Recognition of an acidic surface on a DUF3850 protein by a helical minibinder

A surface crowded with carboxylates is awkward to bind, because each group that is covered gives up water and needs compensation. The site considered here, on a DUF3850 domain-containing protein from Eubacteriales, spreads aspartates and glutamates over strands and a loop, alongside hydrophobic side chains near the amino terminus. A partner has to accommodate both kinds of chemistry.

Target sequence: MQFLYDKQVVVKRYSSTLGEFNRPNKTLVEVGTYECHTAESSTTTAQLQPQKKNTTDLTLYTDPEAPIKRGDILYIYELDEYDKPIMSTEFKAIADKPYKKRTQLIVSLLSEEEV

Starting minibinder, 94 residues: SLYITLALIKIQEEILEAILNDPSKLPNIIEKLDKYSKNPDYSEEVMQMKRRVRRAIRAYEEGKLKSEKEREIWYEGLELYFEYLKEKILKLLQ

Modelled complex:
């Protein structure tokens, strides 16, 4: 529900360009900024599984037309009363498994050191 | 406190009434909310209410609250959001 969006996500993506002497170069390019919401997964059952390193159980919800792709770097900020990002609240994540529902794009969030 | 909780719920109703009937009253509601901004127990919820009121003020200034249908859409969305906030505010009473 768009009225529940209380945060902002800045989406960045690596783009390949040619640098000096026609060598490949990877640069981080800003894709866009969107209103969003984040929530923890509500799994309550303890399971006998090996614990994965750096697994984050967070989900991002945003505009269904946001062009977020797997591997995008996400900078997520809380908003003040004027809808300005509060820079000290920066949360950095990597987009995983984006899928579009009728009213929302849903994105799994990975820690920034997930490789 | 019970007093602040009831005051905030009443202000939510005032916001909804203003959206539907007279959005020019919305800036005065910001002033009412400011009375509660300094209470650390309620500061997050008050800030969220102020943010939604400021969004409505901008929509009104941009001519996006002219028709009854536009106002009803805003009313319904804010009513749903305020039910969510009301649950959080009521939990502060335990």

At the outset, binder helix 3 faces the target loop from Asp80 to Asp83 and also reaches the target's amino-terminal segment, while helix 4 lies against target Phe3 and Leu4. All structures and outcomes described here come from computation, and none has been checked by experiment. Each mutant carries one binder mutation and is compared with the reference, the best design up to that point, from which it is made.

Mutant 1. R51Y is examined for binding to the target, and the predicted result is a large loss relative to the reference. Binder Arg51, on helix 3, lies against target Asp6, Glu81 and Asp83 and forms a salt bridge with Asp83. The tyrosine mutant has no reliably modelled placement, so its contacts are unknown, but a rigid phenol is plausibly a poor substitute for guanidinium among these acids. Arg51 is retained.

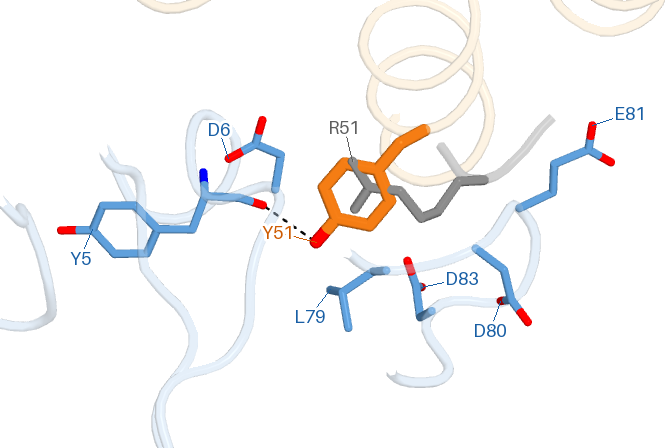
R51Y with target Tyr5, Asp6, Leu79, Asp80, Glu81 and Asp83, showing the old side chain in gray, the new one in orange and target residues in blue. Only one of the repeated predictions is pictured each time, with dashes for its possible hydrogen bonds; the discussion ignores those that don't recur across predictions.

Mutant 2. R54Y, when placed in the reference, shifts predicted binding unfavorably. Binder Arg54, a turn further along helix 3, rests on target Glu81 and Tyr82, pairing with the charge of the first and hydrogen bonding to the second. The mutant's position on the target is uncertain, although removal of the ion pair is a likely cost. The starting design remains the reference.

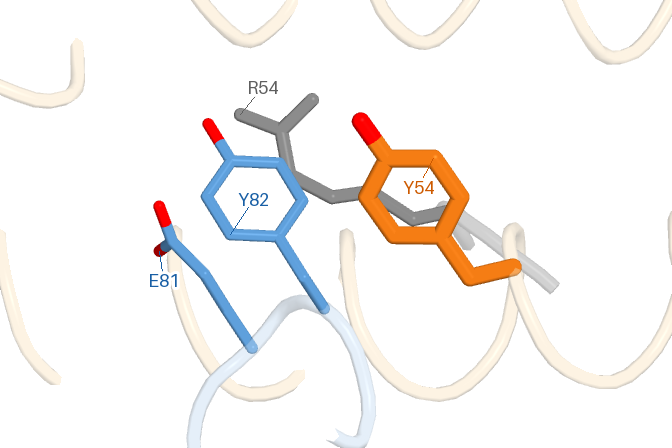
R54Y beside target Glu81 and Tyr82.

Mutant 3. The modelled interaction of the L80V mutant gains strength over the reference. Neither leucine nor valine at this helix 4 position makes a persistent contact with the target, so the contacts do not explain the gain. The smaller, branched side chain may alter how the binder's helices settle together. Val80 is carried forward.

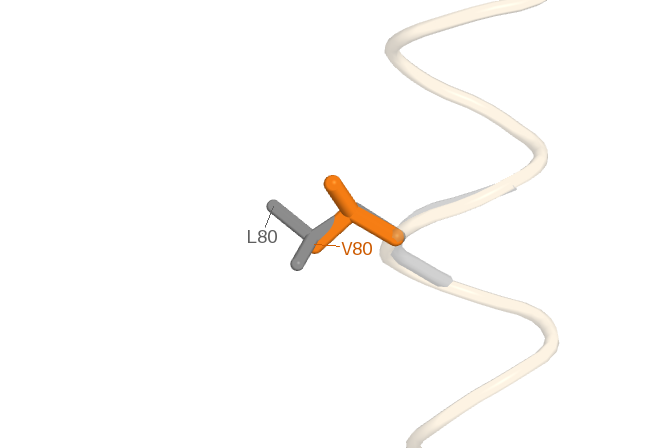
L80V, with the old binder laid onto the new pose and no target residue near enough to draw.

Mutant 4. The expected effect of E44K on affinity is beneficial. Binder Glu44, on helix 3, holds a negative charge close to target Glu78, whereas lysine lies against that residue and forms a salt bridge with it. Turning repulsion into attraction probably accounts for the gain. Nearby, binder Met47 now reaches target Ile86, and binder Gln48 and Arg51 hydrogen bond to the target backbone at Leu79 and Tyr5 respectively, although Arg51 no longer rests on target Asp6. Lys44 joins the reference.

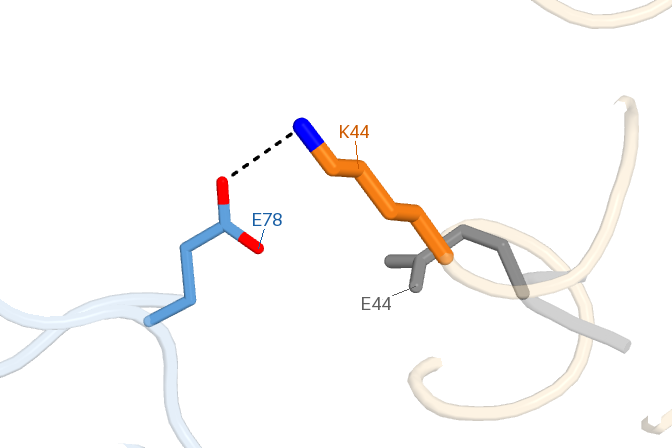
E44K beside target Glu78.

Mutant 5. With M47R, computed engagement of the target improves relative to the reference. Binder Met47, on helix 3, offers only packing, against target Asp80, Glu81 and Ile86. Arginine keeps the contacts with Asp80 and Ile86 and adds a salt bridge to target Glu78 and a hydrogen bond to the backbone of target Leu79. Its hydrocarbon stem appears to stand in for methionine while its tip satisfies polar groups. Arg47 is adopted.

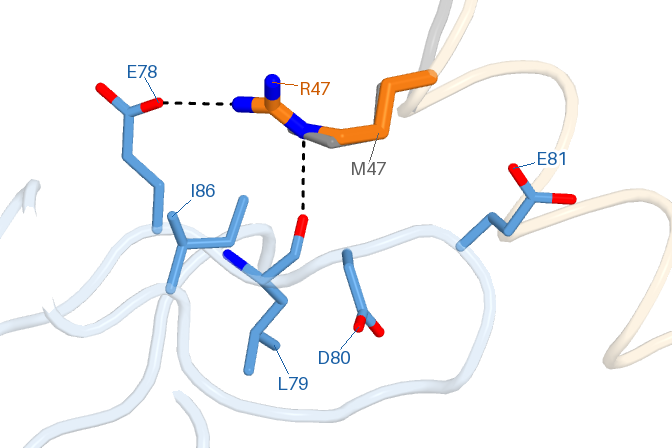
M47R among target Glu78, Leu79, Asp80, Glu81 and Ile86.

Mutant 6. For R54T, the predicted verdict is strongly detrimental. Threonine still touches target Tyr82, but it lacks arginine's hydrogen bond to that residue and all contact with target Glu81, including the salt bridge. Binder Arg51 also loses its packing against target Asp83. As with tyrosine at this position, a neutral side chain seems unable to replace a long cation. Arg54 stays.

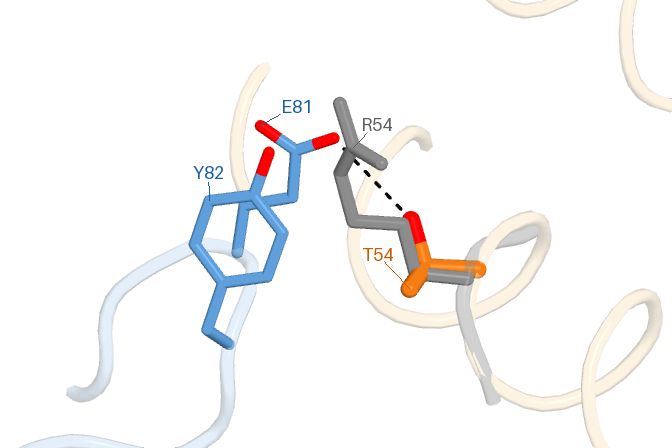
R54T beside target Glu81 and Tyr82.

Mutant 7. Binding is next modelled for Q48N, and the result is a gain over the reference. Binder Gln48, on helix 3, hydrogen bonds to the backbone of target Leu79, whereas the shorter asparagine only grazes target Asp6. Binder Arg51 takes over the bond to Leu79, giving up one to the backbone of target Tyr5 and a salt bridge with target Glu35. On helix 4, Val80 replaces Trp74 against target Phe3. The benefit may therefore be indirect, with the shorter amide making room for its neighbor. Asn48 is carried forward.

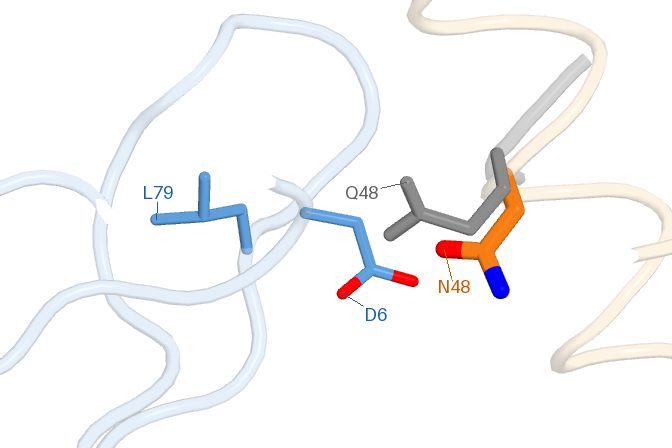
Q48N with target Asp6 and Leu79.

Mutant 8. K88E, introduced into the reference, leaves predicted binding about where it was. Neither side chain at this helix 4 position keeps in contact with the target, which probably explains why an added acid is tolerated despite the acidic site. The reference keeps Lys88.

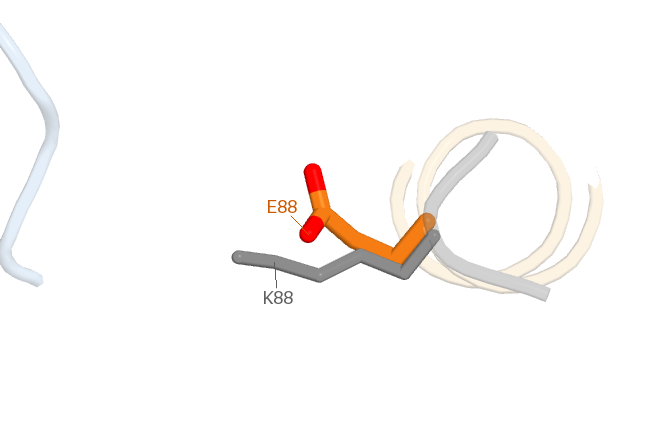
K88E, with no target residue near enough to draw.

Mutant 9. The R47Y mutant loses much of its predicted binding strength against the reference. Binder Arg47 pairs with target Glu78, bonds to the backbone of Leu79 and, in the current reference, lies along Asp80, Glu81 and Ile86. No dependable arrangement emerges for the tyrosine mutant. Its ring cannot supply the charge and may fit poorly where a flexible chain lies, and Arg47 is retained.

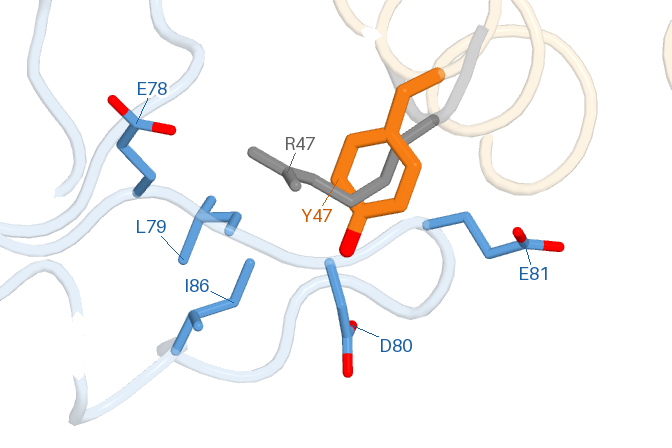
R47Y among target Glu78, Leu79, Asp80, Glu81 and Ile86.

Mutant 10. The expected effect of Y81L on affinity is detrimental. Binder Tyr81, on helix 4, contacts target Leu4 and Asp6 and hydrogen bonds to the aspartate. Leucine touches only the hydrophobic pair, target Phe3 and Leu4, while binder Trp74 and Leu78 replace Val80 against Phe3. The new nonpolar contacts apparently do not repay the loss of the interaction with Asp6. Tyr81 stays.

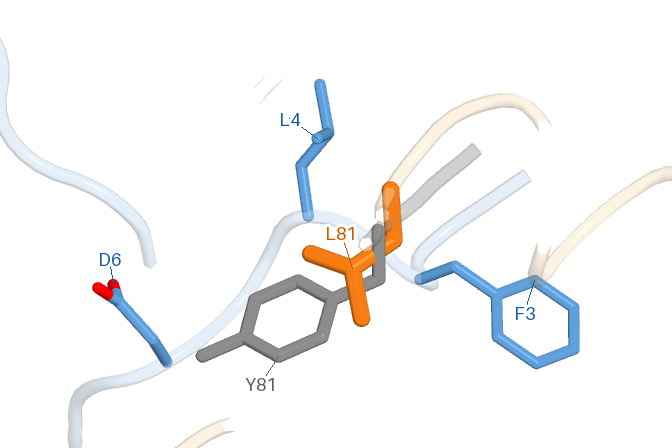
Y81L with target Phe3, Leu4 and Asp6.

Mutant 11. With R55Y, computed engagement falls far below that of the reference. Binder Arg55, on helix 3, forms salt bridges with target Glu35 and Asp83. Tyrosine hydrogen bonds to Asp83 and reaches target Met1, but makes neither ion pair, which is probably the main cost. Helix 4 also rearranges its contacts: Trp74 meets target Met1 and joins Leu78 on target Phe3, while Val80 leaves Phe3 and Tyr84 leaves target Leu4. Arg55 is kept.

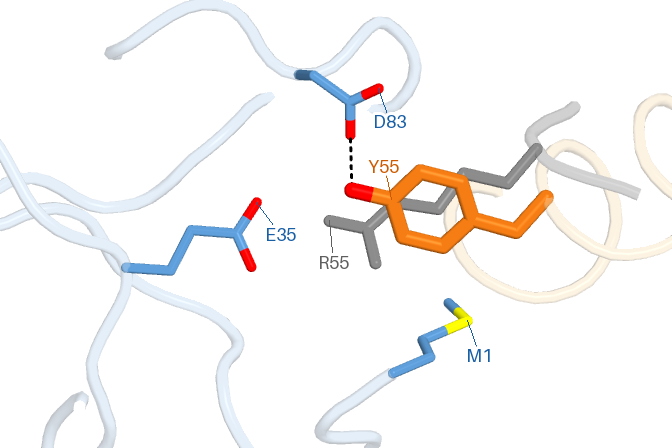
R55Y with target Met1, Glu35 and Asp83.

Mutant 12. The verdict on R51K is that it greatly harms predicted binding. Binder Arg51 hydrogen bonds to the backbone of target Leu79 and lies against Leu79, Glu81 and Asp83. Lysine still touches the two acids but leaves Leu79 for the backbone of target Asp6. Binder Arg55 loses its bridge to target Glu35, binder Tyr81 loses its bond to Asp6, and binder Trp74 and Leu78 displace Val80 from target Phe3. Since charge is conserved, the reach and hydrogen-bonding geometry of guanidinium seem to matter. Arg51 remains.

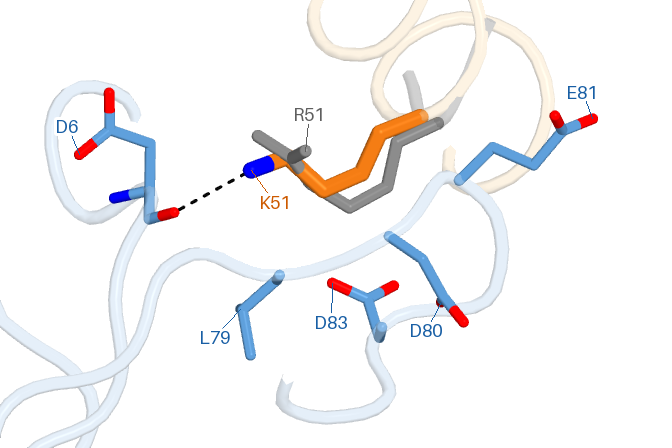
R51K among target Asp6, Leu79, Asp80, Glu81 and Asp83.

Mutant 13. R51Y is examined again, now in the current reference, and the result is a large loss of predicted binding. The arginine being replaced this time holds the backbone of target Leu79, and once more the mutant cannot be placed with confidence. The same outcome in two backgrounds suggests that the preference belongs to the position itself. The reference is unchanged.

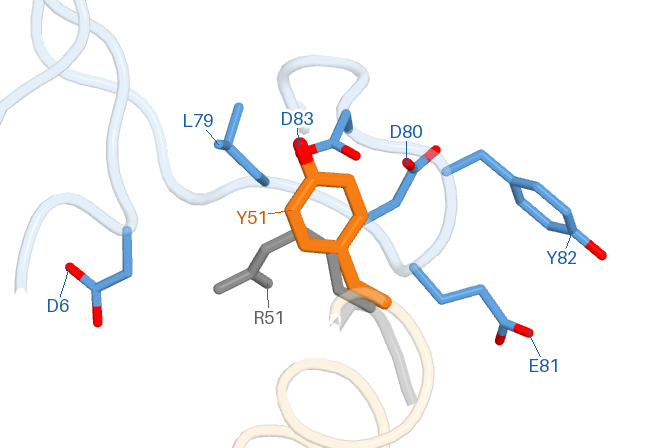
R51Y laid onto the earlier design's pose, with target Asp6, Leu79, Asp80, Glu81, Tyr82 and Asp83.

Mutant 14. R47H, placed in the reference, shifts modelled binding sharply for the worse. Histidine merely brushes target Glu81, giving up arginine's bonds to Glu78 and Leu79 and its packing against Asp80 and Ile86. Binder Val80 also leaves target Phe3, and binder Tyr81 loses its bond to target Asp6. The short, largely neutral imidazole appears to offer neither the reach nor the charge. Arg47 is kept.

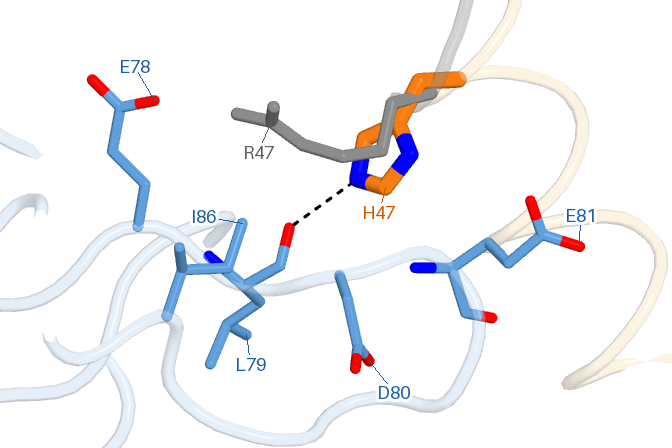
R47H among target Glu78, Leu79, Asp80, Glu81 and Ile86.

Mutant 15. The predicted interaction of the R47K mutant loses strength against the reference. Lysine preserves the salt bridge with target Glu78 and lies along Leu79, Asp80, Glu81 and Ile86, but the hydrogen bond to the Leu79 backbone is missing. This suggests that the bond adds something beyond charge and packing. Arg47 stays.

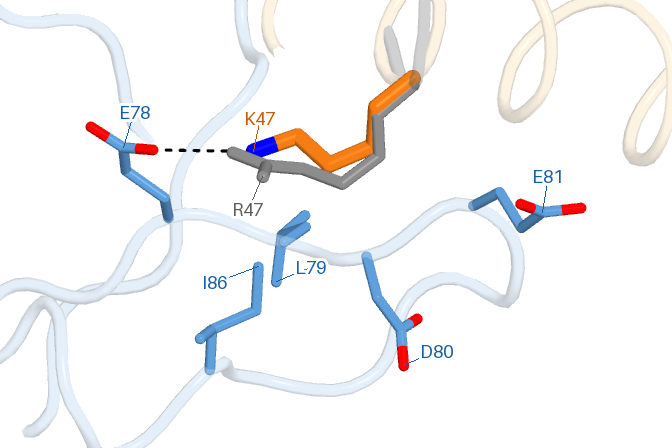
R47K among target Glu78, Leu79, Asp80, Glu81 and Ile86.

Mutant 16. R47L is expected to have a detrimental effect on affinity. Leucine touches target Asp80 and Glu81 but forfeits Glu78, Leu79 and Ile86. Also lost are binder Arg55's bridge to target Glu35, binder Val80's contact with target Phe3 and binder Tyr81's bond to target Asp6. The penalty is smaller than for histidine or tyrosine, perhaps because an aliphatic chain fits here better than a ring. The mutation is not adopted.

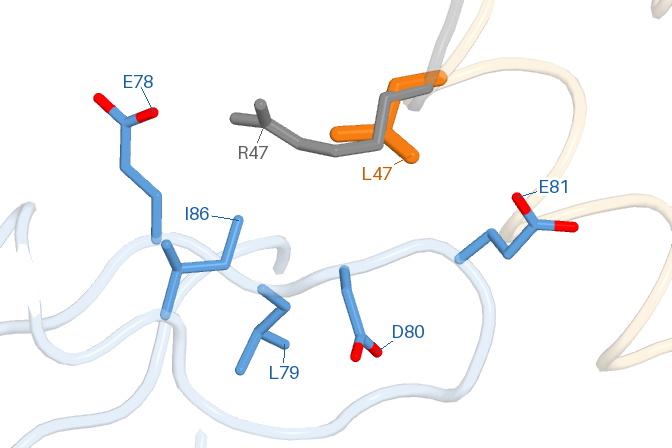
R47L among target Glu78, Leu79, Asp80, Glu81 and Ile86.

Mutant 17. With Y84W, computed engagement is reduced relative to the reference. Tyrosine and tryptophan at this helix 4 position both rest against target Leu4 and His37, so the contacts leave the loss unexplained. The larger indole may simply fit less well. Tyr84 is retained.

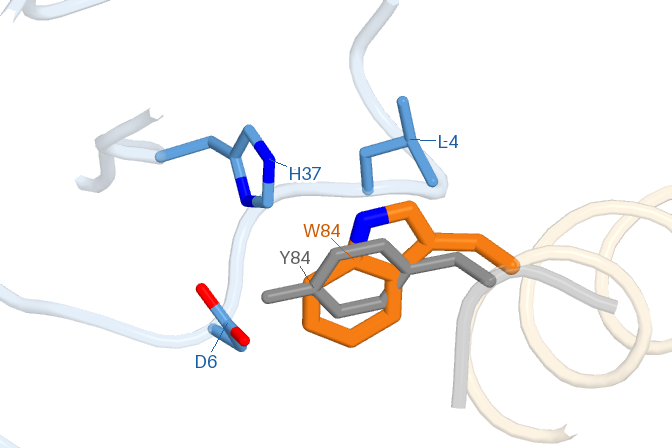
Y84W with target Leu4, Asp6 and His37.

The best design overall is mutant 7, which combines L80V, E44K, M47R and Q48N. It is predicted to bind far better than the starting design, and its interface is modelled with confidence.

Final sequence: SLYITLALIKIQEEILEAILNDPSKLPNIIEKLDKYSKNPDYSKEVRNMKRRVRRAIRAYEEGKLKSEKEREIWYEGLEVYFEYLKEKILKLLQ

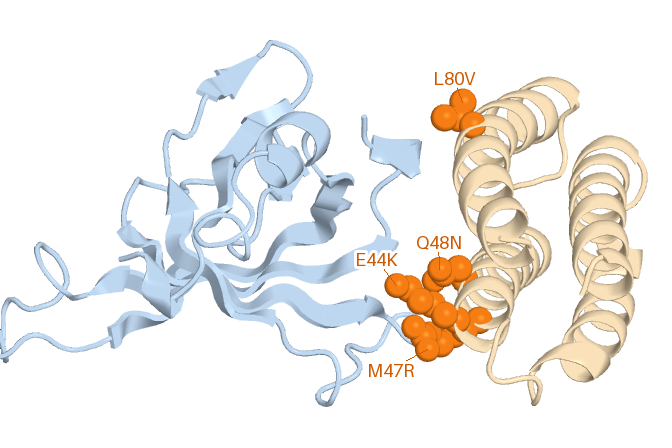
The whole final complex, with the target in pale blue, the binder in pale orange and the side chains that differ from the start as orange spheres.

Against this target, the predictions favor a row of long cations on binder helix 3. Lys44 and Arg47 pair with target Glu78, Lys50 and Arg54 with target Glu81, and Arg55 with target Glu35 and Asp83. The target backbone is recognized too, at Leu79 by Arg47 and Arg51, and at Phe3 and Tyr5 by Arg52, although neither Lys50 nor Arg52 is probed by mutation. At binder position 48, asparagine is preferred to glutamine, possibly because it leaves that Leu79 backbone free for Arg51.

On binder helix 4, the predictions favor valine at position 80, next to target Phe3, and tyrosines at 81 and 84 around target Leu4, with Tyr81 also bonding to target Asp6. They disfavor an acid at binder position 44, leucine at 81, tryptophan at 84 and every neutral replacement tried for the arginines at 47, 51, 54 and 55. At 47 and 51 even lysine falls short, so this surface appears to want positive charge delivered with the reach and hydrogen-bonding geometry of arginine.